Q: The target is a DUF1330 domain-containing protein from Pseudomonas: MHLVEIFLPLNTNDGAPQPVELFRRVREQLAEQFGGVTAFTRNPAKGISLLEDNERSEDYIIVYEVMVEAVDRLWWQRYKCDLEEHFHQEEILIRVTAVSLIR

The starting minibinder is: MTRAERYERYAELLEEARRLTDPDDIEDTLIEIAAIIPPLGFLELRPSEDEETGETVFELRARFRDESGRVVEATIRASESSFEYEERVLN

Co-folded model of the target and the binder:
Amino acid sequence: MHLVEIFLPLNTNDGAPQPVELFRRVREQLAEQFGGVTAFTRNPAKGISLLEDNERSEDYIIVYEVMVEAVDRLWWQRYKCDLEEHFHQEEILIRVTAVSLIR
Amino acid sequence: MTRAERYERYAELLEEARRLTDPDDIEDTLIEIAAIIPPLGFLELRPSEDEETGETVFELRARFRDESGRVVEATIRASESSFEYEERVLN
């Protein structure tokens, strides 16, 4: 099992809010790709501050989570590039963690 | 966007959120609210489940400077069937 975390900026680099449709599209795309097949639901959006001091308002993010049996690296690499293009970011962080469920 | 425009939009989004029932629409609107007023070091948007109804409740908590310049902490709790808004002035 793997937990995949997708870190999406709440605002553009210029400080303006990202179009909310981008976040809804992410939720829809993850549901289409990983729907009921993984047996885990996506987490709803989370907003957290990841950095201190000089990145206050522009550094707030939304984290989406999915649980998957296997990580298709080619699909995730393509998806990461798509996210970077639409969110206008040099890099969108996607973190994969191997996990075990307690039954 | 000017400061005045941000606060006007914030008020509009709060009124819109009050009328929403679809969880995806609620989440979208709370994300917009979270993005429109720059937070002061604290912002959290999280889901939970209402113990009595079983509905998903989205809770947005944010610390920010209100239009009069006071530091406030606002809590919005929204679900299919309910909407609650609390605000307290800090300091």

A: All structures and binding changes discussed here are computed predictions, not laboratory measurements.

Q: I'm thinking about P39K for the binder. Is it worth it?

A: Probably, yes. A gain in binding is predicted, and this mutant becomes the best design so far. Binder loop residue 39 rests against target Tyr60 as either proline or lysine, while binder Glu32 loses its contact with target Val20. Those contacts don't explain the gain, though replacing a rigid proline may let the loop settle better.

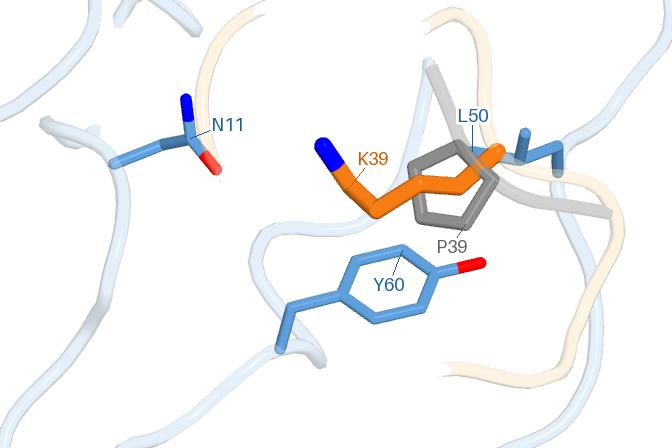
P39K near target Asn11, Leu50 and Tyr60, with the old binder overlaid on the new pose, the old side chain gray, the new one orange and target residues blue. Dashes in these pictures mark polar contacts in a single prediction; the description keeps to bonds found in a majority of the models.

Q: Does adding L45F and P47Q make it bind better?

A: Yes, predicted binding goes up, and both substitutions carry forward. In the binder's first strand, Leu45 has no steady partner, whereas the larger Phe45 reaches hydrophobic target Ile62. Binder Pro47 only grazes target Phe40, and Gln47 grazes Phe40 and Arg42. Elsewhere, binder Glu27 gains a hydrogen bond to target Tyr64 and binder Ile36 meets target Pro17, while binder Asp22 loses its salt bridge to target Arg24. Neither substitution can be credited alone.

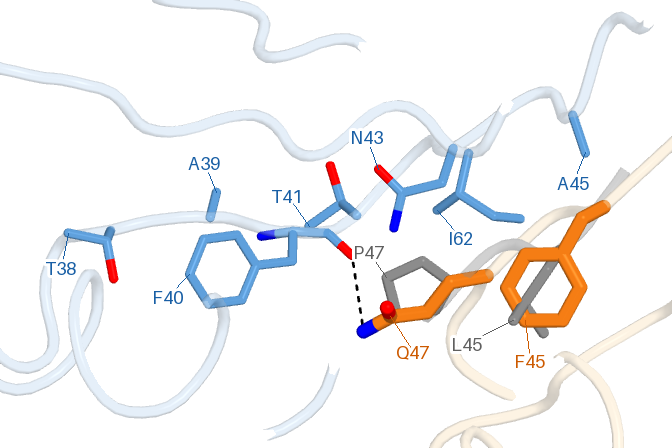
L45F and P47Q near target Phe40, Thr41, Asn43 and Ile62.

Q: If the I31L and L43R mutant were made, would it lose grip on the target?

A: Yes, its grip is expected to loosen greatly, and no reliable pose emerges. In the best design so far, Ile31 in the second helix lies against target Val20 and Phe23, and Leu43 in the first strand against target Tyr60. Altered branching at the former site or a charge at the latter could disrupt that hydrophobic packing.

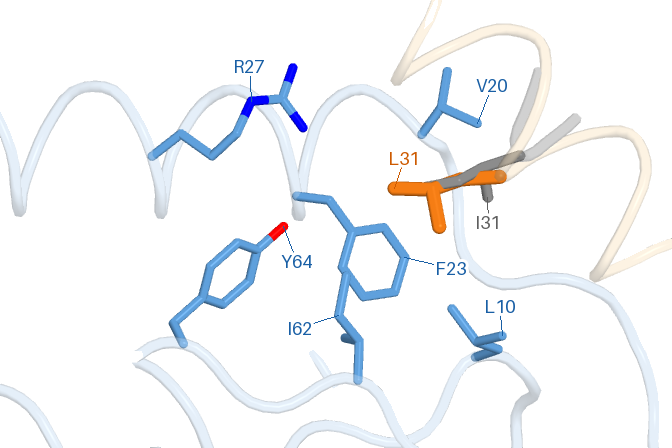
I31L among target Val20, Phe23 and Ile62.

Q: Assess whether K39P with F45L damages binding.

A: It does; predicted binding suffers. Both substitutions restore starting residues. Binder Pro39 still meets target Tyr60, but the pose shifts, and binder Leu45 lies against target Ile48 and Leu50 instead of Ile62. Binder Ile36 also leaves target Pro17. Lysine and phenylalanine together may help hold the binder in place.

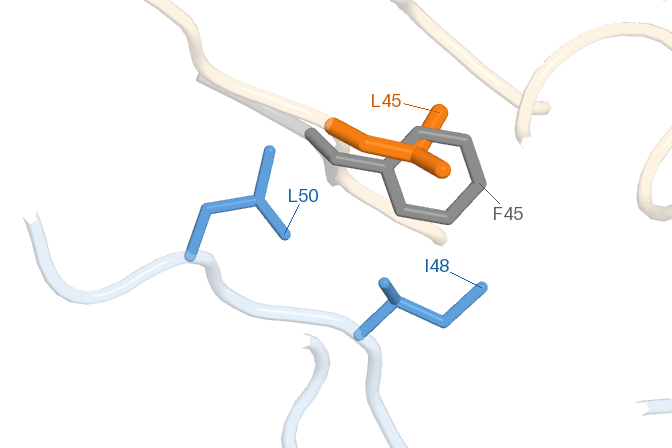
F45L near target Ile48 and Leu50, with the old binder overlaid on the new pose.

Q: Is complex formation favoured or disfavoured by E27Q with K39P?

A: Strongly disfavoured, in the prediction. In the binder's second helix, Gln27 keeps the packing against target Arg27 and the hydrogen bond to target Tyr64, but a neutral amide cannot keep glutamate's salt bridge to that arginine. Binder Pro39 stays on target Tyr60, while binder Ile36 loses target Pro17. The missing charge is a plausible cause, though the proline may contribute.

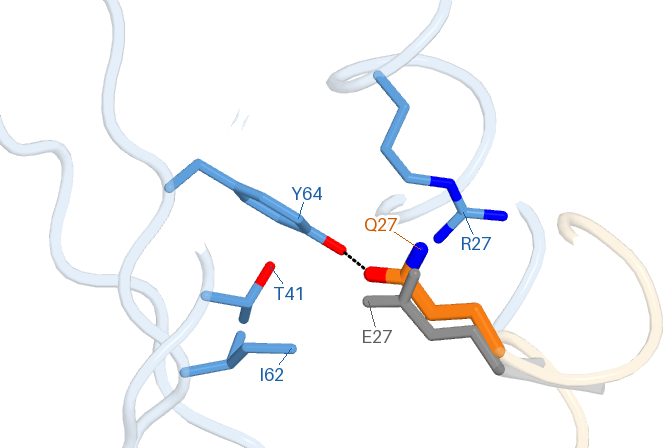
E27Q beside target Arg27, Thr41 and Tyr64.

Q: Would D28N be worth making?

A: Probably not; binding is predicted to fall sharply. Binder Asp28, in the same helix, forms salt bridges with target Arg24 and Arg27. Asparagine still fits against target Val20 and Arg24, but offers only a hydrogen bond to Arg27 in place of the bridges. Binder Ile36 again loses target Pro17. Since side-chain size hardly changes, the negative charge appears to be what matters.

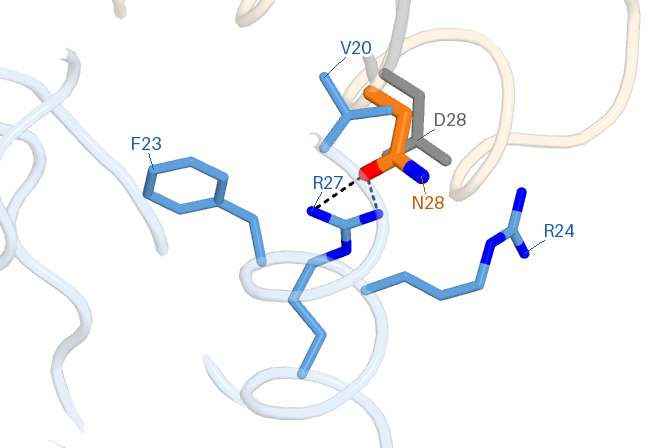
D28N beside target Val20, Arg24 and Arg27.

Q: Do L43Y and R46E make the binder bind better?

A: Yes, computed binding rises, and both join P39K, L45F and P47Q in the best design so far. Binder Leu43 contacts only target Tyr60. Tyr43 adds packing against target Leu10 and Asn43, a hydrogen bond from its backbone to Asn43, and another from its hydroxyl to the backbone of target Ile61. Along the strand, binder Arg46 has no steady contact and Glu46 merely brushes target Thr41. The contacts point toward the tyrosine, but this mutant doesn't separate the two.

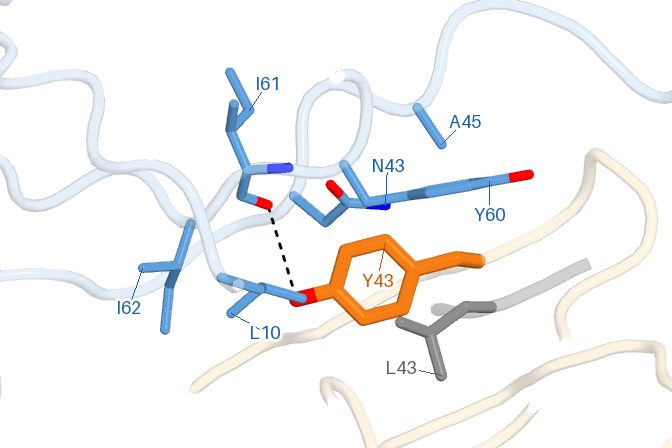
L43Y among target Leu10, Asn43, Tyr60 and Ile61.

Q: Would a mutant with I36F and Y43V lose grip?

A: Yes, its modelled grip is far looser. Residue 36, in the binder's second helix, touches target Pro17 either way. Binder Val43 keeps target Tyr60 but loses the tyrosine's contacts with target Leu10, Asn43 and Ile61. Valine is probably too short for that space, although the added bulk at 36 may also cost something.

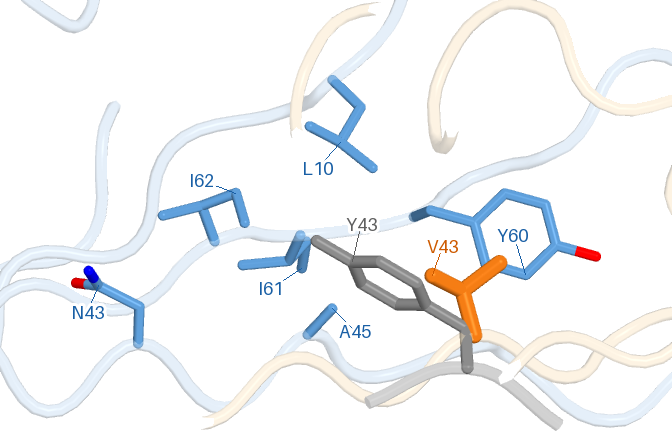
Y43V among target Leu10, Asn43, Tyr60 and Ile61.

Q: Assess whether I31V alone harms binding.

A: It does; binding is predicted to weaken. Binder Ile31 spans target Phe23 and Ile62, while valine, one carbon smaller, keeps only Phe23. This hydrophobic patch seems to reward isoleucine's extra reach.

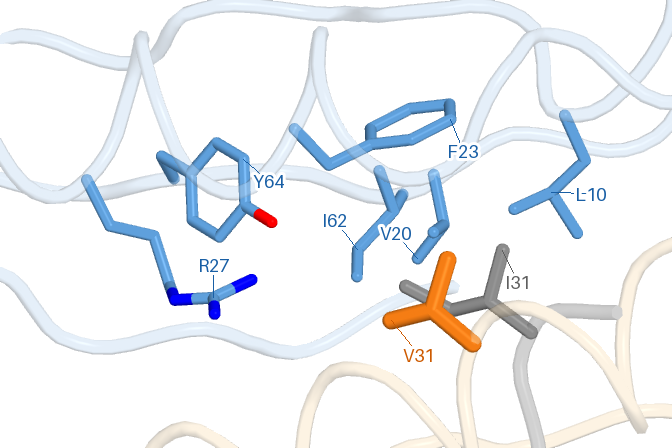
I31V near target Val20, Phe23 and Ile62.

Q: Does A35I favour or disfavour the complex?

A: It is predicted to disfavour it. Binder Ala35, in the second helix, nestles against target Leu10 and Pro17 while its backbone hydrogen-bonds to target Asn11. Isoleucine keeps the packing but loses the bond, perhaps because its branched side chain holds the backbone away.

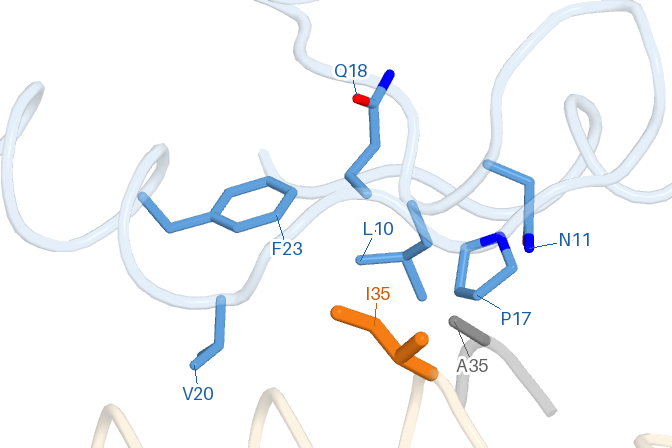
A35I beside target Leu10, Asn11 and Pro17.

Q: I'm considering K39G with F45I. Is that worthwhile?

A: Probably not; a large fall in binding is predicted. Without a side chain, binder Gly39 hardly reaches target Tyr60. In the best design so far, Phe45 contacts target Thr41 and Ile62 and pairs backbone to backbone with target Asn43. Ile45 engages only Thr41, through packing and a backbone hydrogen bond. Binder Glu27 also loses its bond to target Tyr64, and binder Ala35 its contact with target Leu10. Either substitution could be behind these wider losses.

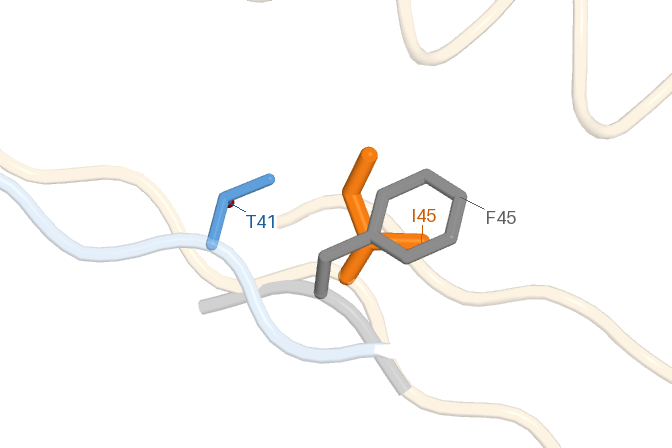
F45I beside target Thr41, with the old binder overlaid on the new pose.

Q: Does I36S with Y43L improve binding?

A: No, it is predicted to bind worse. Small, polar Ser36 on the binder only skims target Pro17, where isoleucine packs. Binder Leu43 holds target Tyr60 but gives up Leu10, Asn43 and Ile61. Both substitutions thin the interface, so they may share the cost.

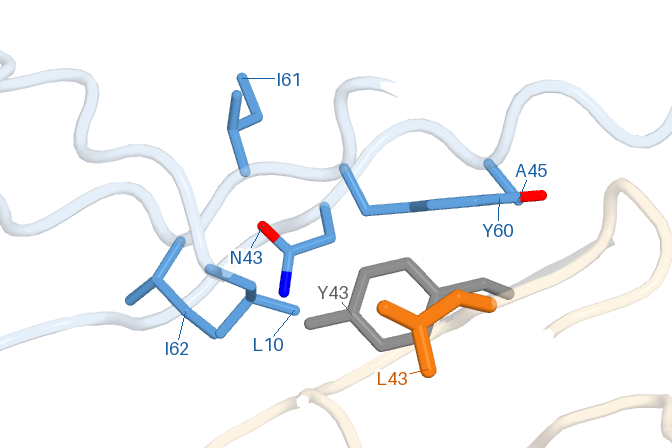
Y43L among target Leu10, Asn43, Tyr60 and Ile61.

Q: If E27W were made, would the binder lose its hold?

A: Yes, its predicted hold weakens greatly. Binder Glu27 forms a salt bridge with target Arg27 and hydrogen bonds with target Thr41 and Tyr64. The mutant cannot be placed with confidence, so its contacts are unknown, but a bulky, uncharged ring presumably suits this polar site poorly.

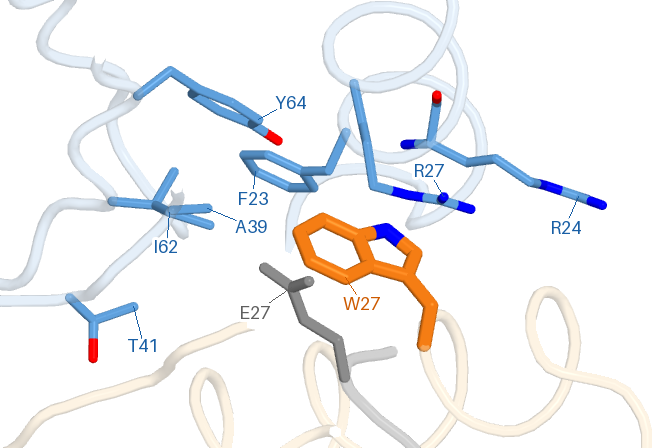
E27W near target Arg27, Thr41 and Tyr64.

Q: Assess whether E46L damages binding.

A: It doesn't; predicted binding is about the same, and the best design so far keeps Glu46. Glutamate and leucine at this binder strand position both make only glancing contact with target Thr41, which probably explains why such different side chains are tolerated.

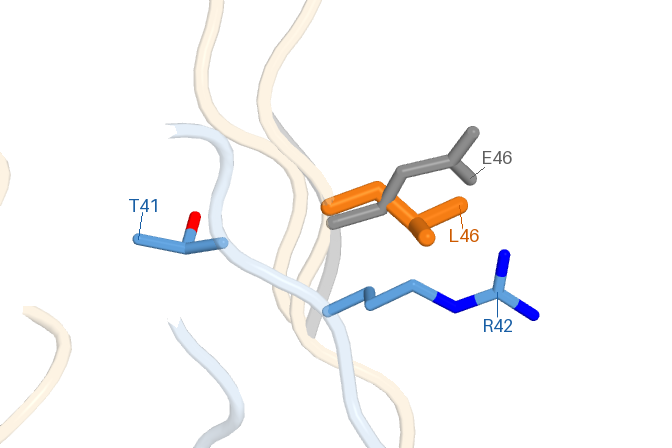
E46L beside target Thr41 and Arg42.

Q: Is complex formation favoured or disfavoured by D24Q with E32I?

A: Heavily disfavoured, the prediction says, with no dependable pose. Both sites are in the binder's second helix. Asp24 holds target Arg27 through a salt bridge and a backbone hydrogen bond, while binder Glu32 scarcely meets target Val20. Losing the bridge may be the problem, as may removing acidic residues from a helix that faces arginines; the effects can't be separated.

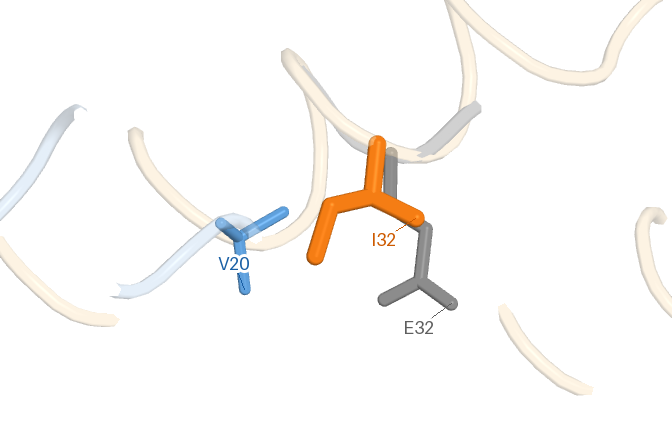
E32I near target Val20, with the mutant overlaid on the earlier design's pose.

Q: What about E27Q with A35R? Is it worth it?

A: Probably not; binding is expected to drop steeply, and the mutant's placement is uncertain. Glutamine removes the charge that binder Glu27 presents to target Arg27. Arginine puts a long, charged side chain where binder Ala35 fits against target Leu10, Asn11 and Pro17. Either could unsettle the helix's fit.

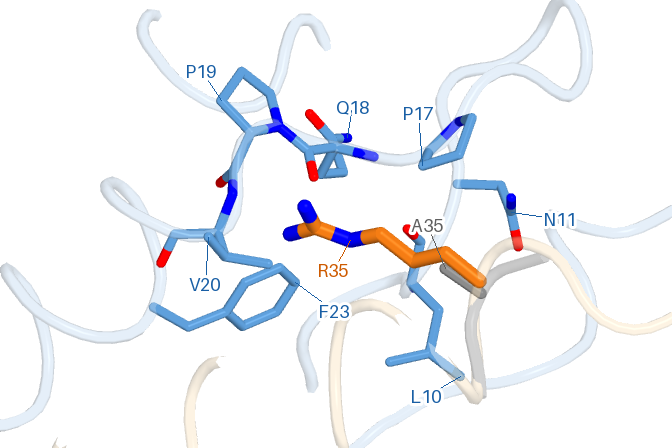
A35R near target Leu10, Asn11 and Pro17, with the mutant overlaid on the earlier design's pose.

Q: Do I31F and I36E give better binding?

A: No, predicted binding is much worse, with no trustworthy pose to inspect. An aromatic ring may crowd the space that binder Ile31 fills against target Phe23 and Ile62. Glutamate, meanwhile, brings a charge to the nonpolar contact between binder Ile36 and target Pro17.

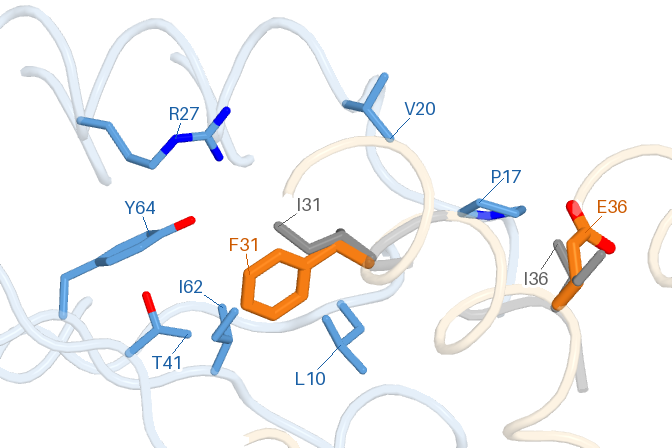
I31F and I36E near target Pro17, Val20 and Ile62, with the mutant overlaid on the earlier design's pose.

Q: Would the binder lose grip with I31V and Y43F?

A: Yes, its grip is predicted to loosen. Binder Val31 here touches target Val20 as well as Phe23 and Ile62, and binder Ala34 gains target Leu10. Binder Phe43 lies against target Leu10, Thr41 and Tyr60, but lacks the tyrosine's hydrogen bonds to target Asn43 and Ile61. Since I31V is unfavourable alone, the value of the hydroxyl remains unsettled.

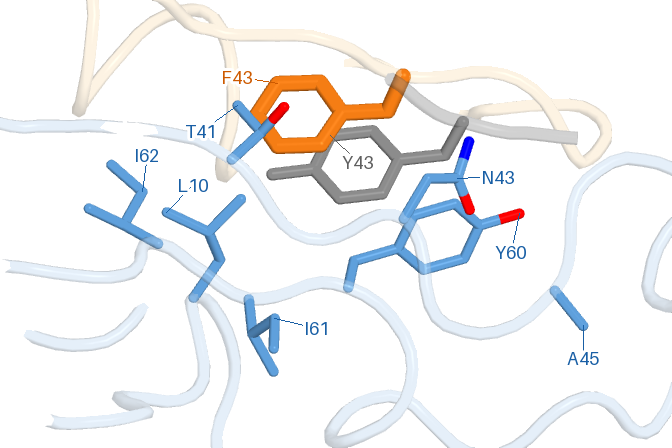
Y43F among target Leu10, Thr41, Asn43, Tyr60 and Ile61.

Q: Which design is best overall?

A: The one carrying P39K, L43Y, L45F, R46E and P47Q. It is predicted to bind far better than the start, with a confidently modelled interface: MTRAERYERYAELLEEARRLTDPDDIEDTLIEIAAIIPKLGFYEFEQSEDEETGETVFELRARFRDESGRVVEATIRASESSFEYEERVLN

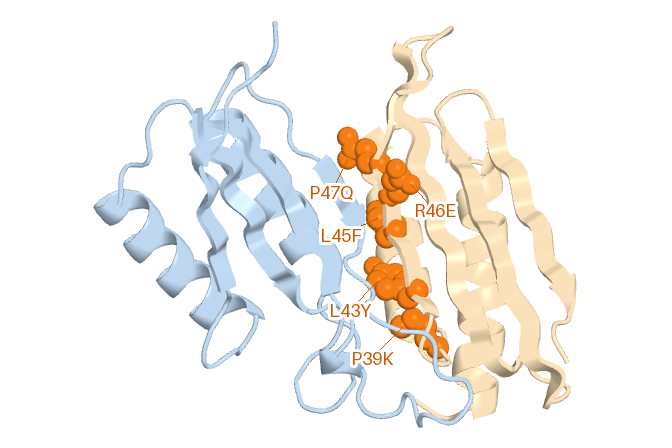
The final complex, with the target pale blue, the binder pale orange and side chains that differ from the start as orange spheres.

Q: What does this target want from a binder?

A: The predictions favour an acidic helix facing target Arg24 and Arg27, supplied by binder Asp24, Asp25, Glu27 and Asp28. The evidence for charge is clearest at Asp28. Further along, they favour closely fitted nonpolar side chains: binder Ile31 against target Phe23 and Ile62, a small Ala35 whose backbone can reach target Asn11, and Ile36 against target Pro17.

In the binder's strand, they favour aromatics, with Tyr43 packing and hydrogen-bonding around target Asn43, Tyr60 and Ile61, and Phe45 reaching target Ile62, though neither is tested alone. Lysine is preferred over proline at binder position 39, while position 46 accepts glutamate or leucine. The changes to avoid are neutralising the acids that meet the arginines, reshaping binder Ile31, enlarging Ala35 and, probably, replacing the strand's aromatics with smaller side chains.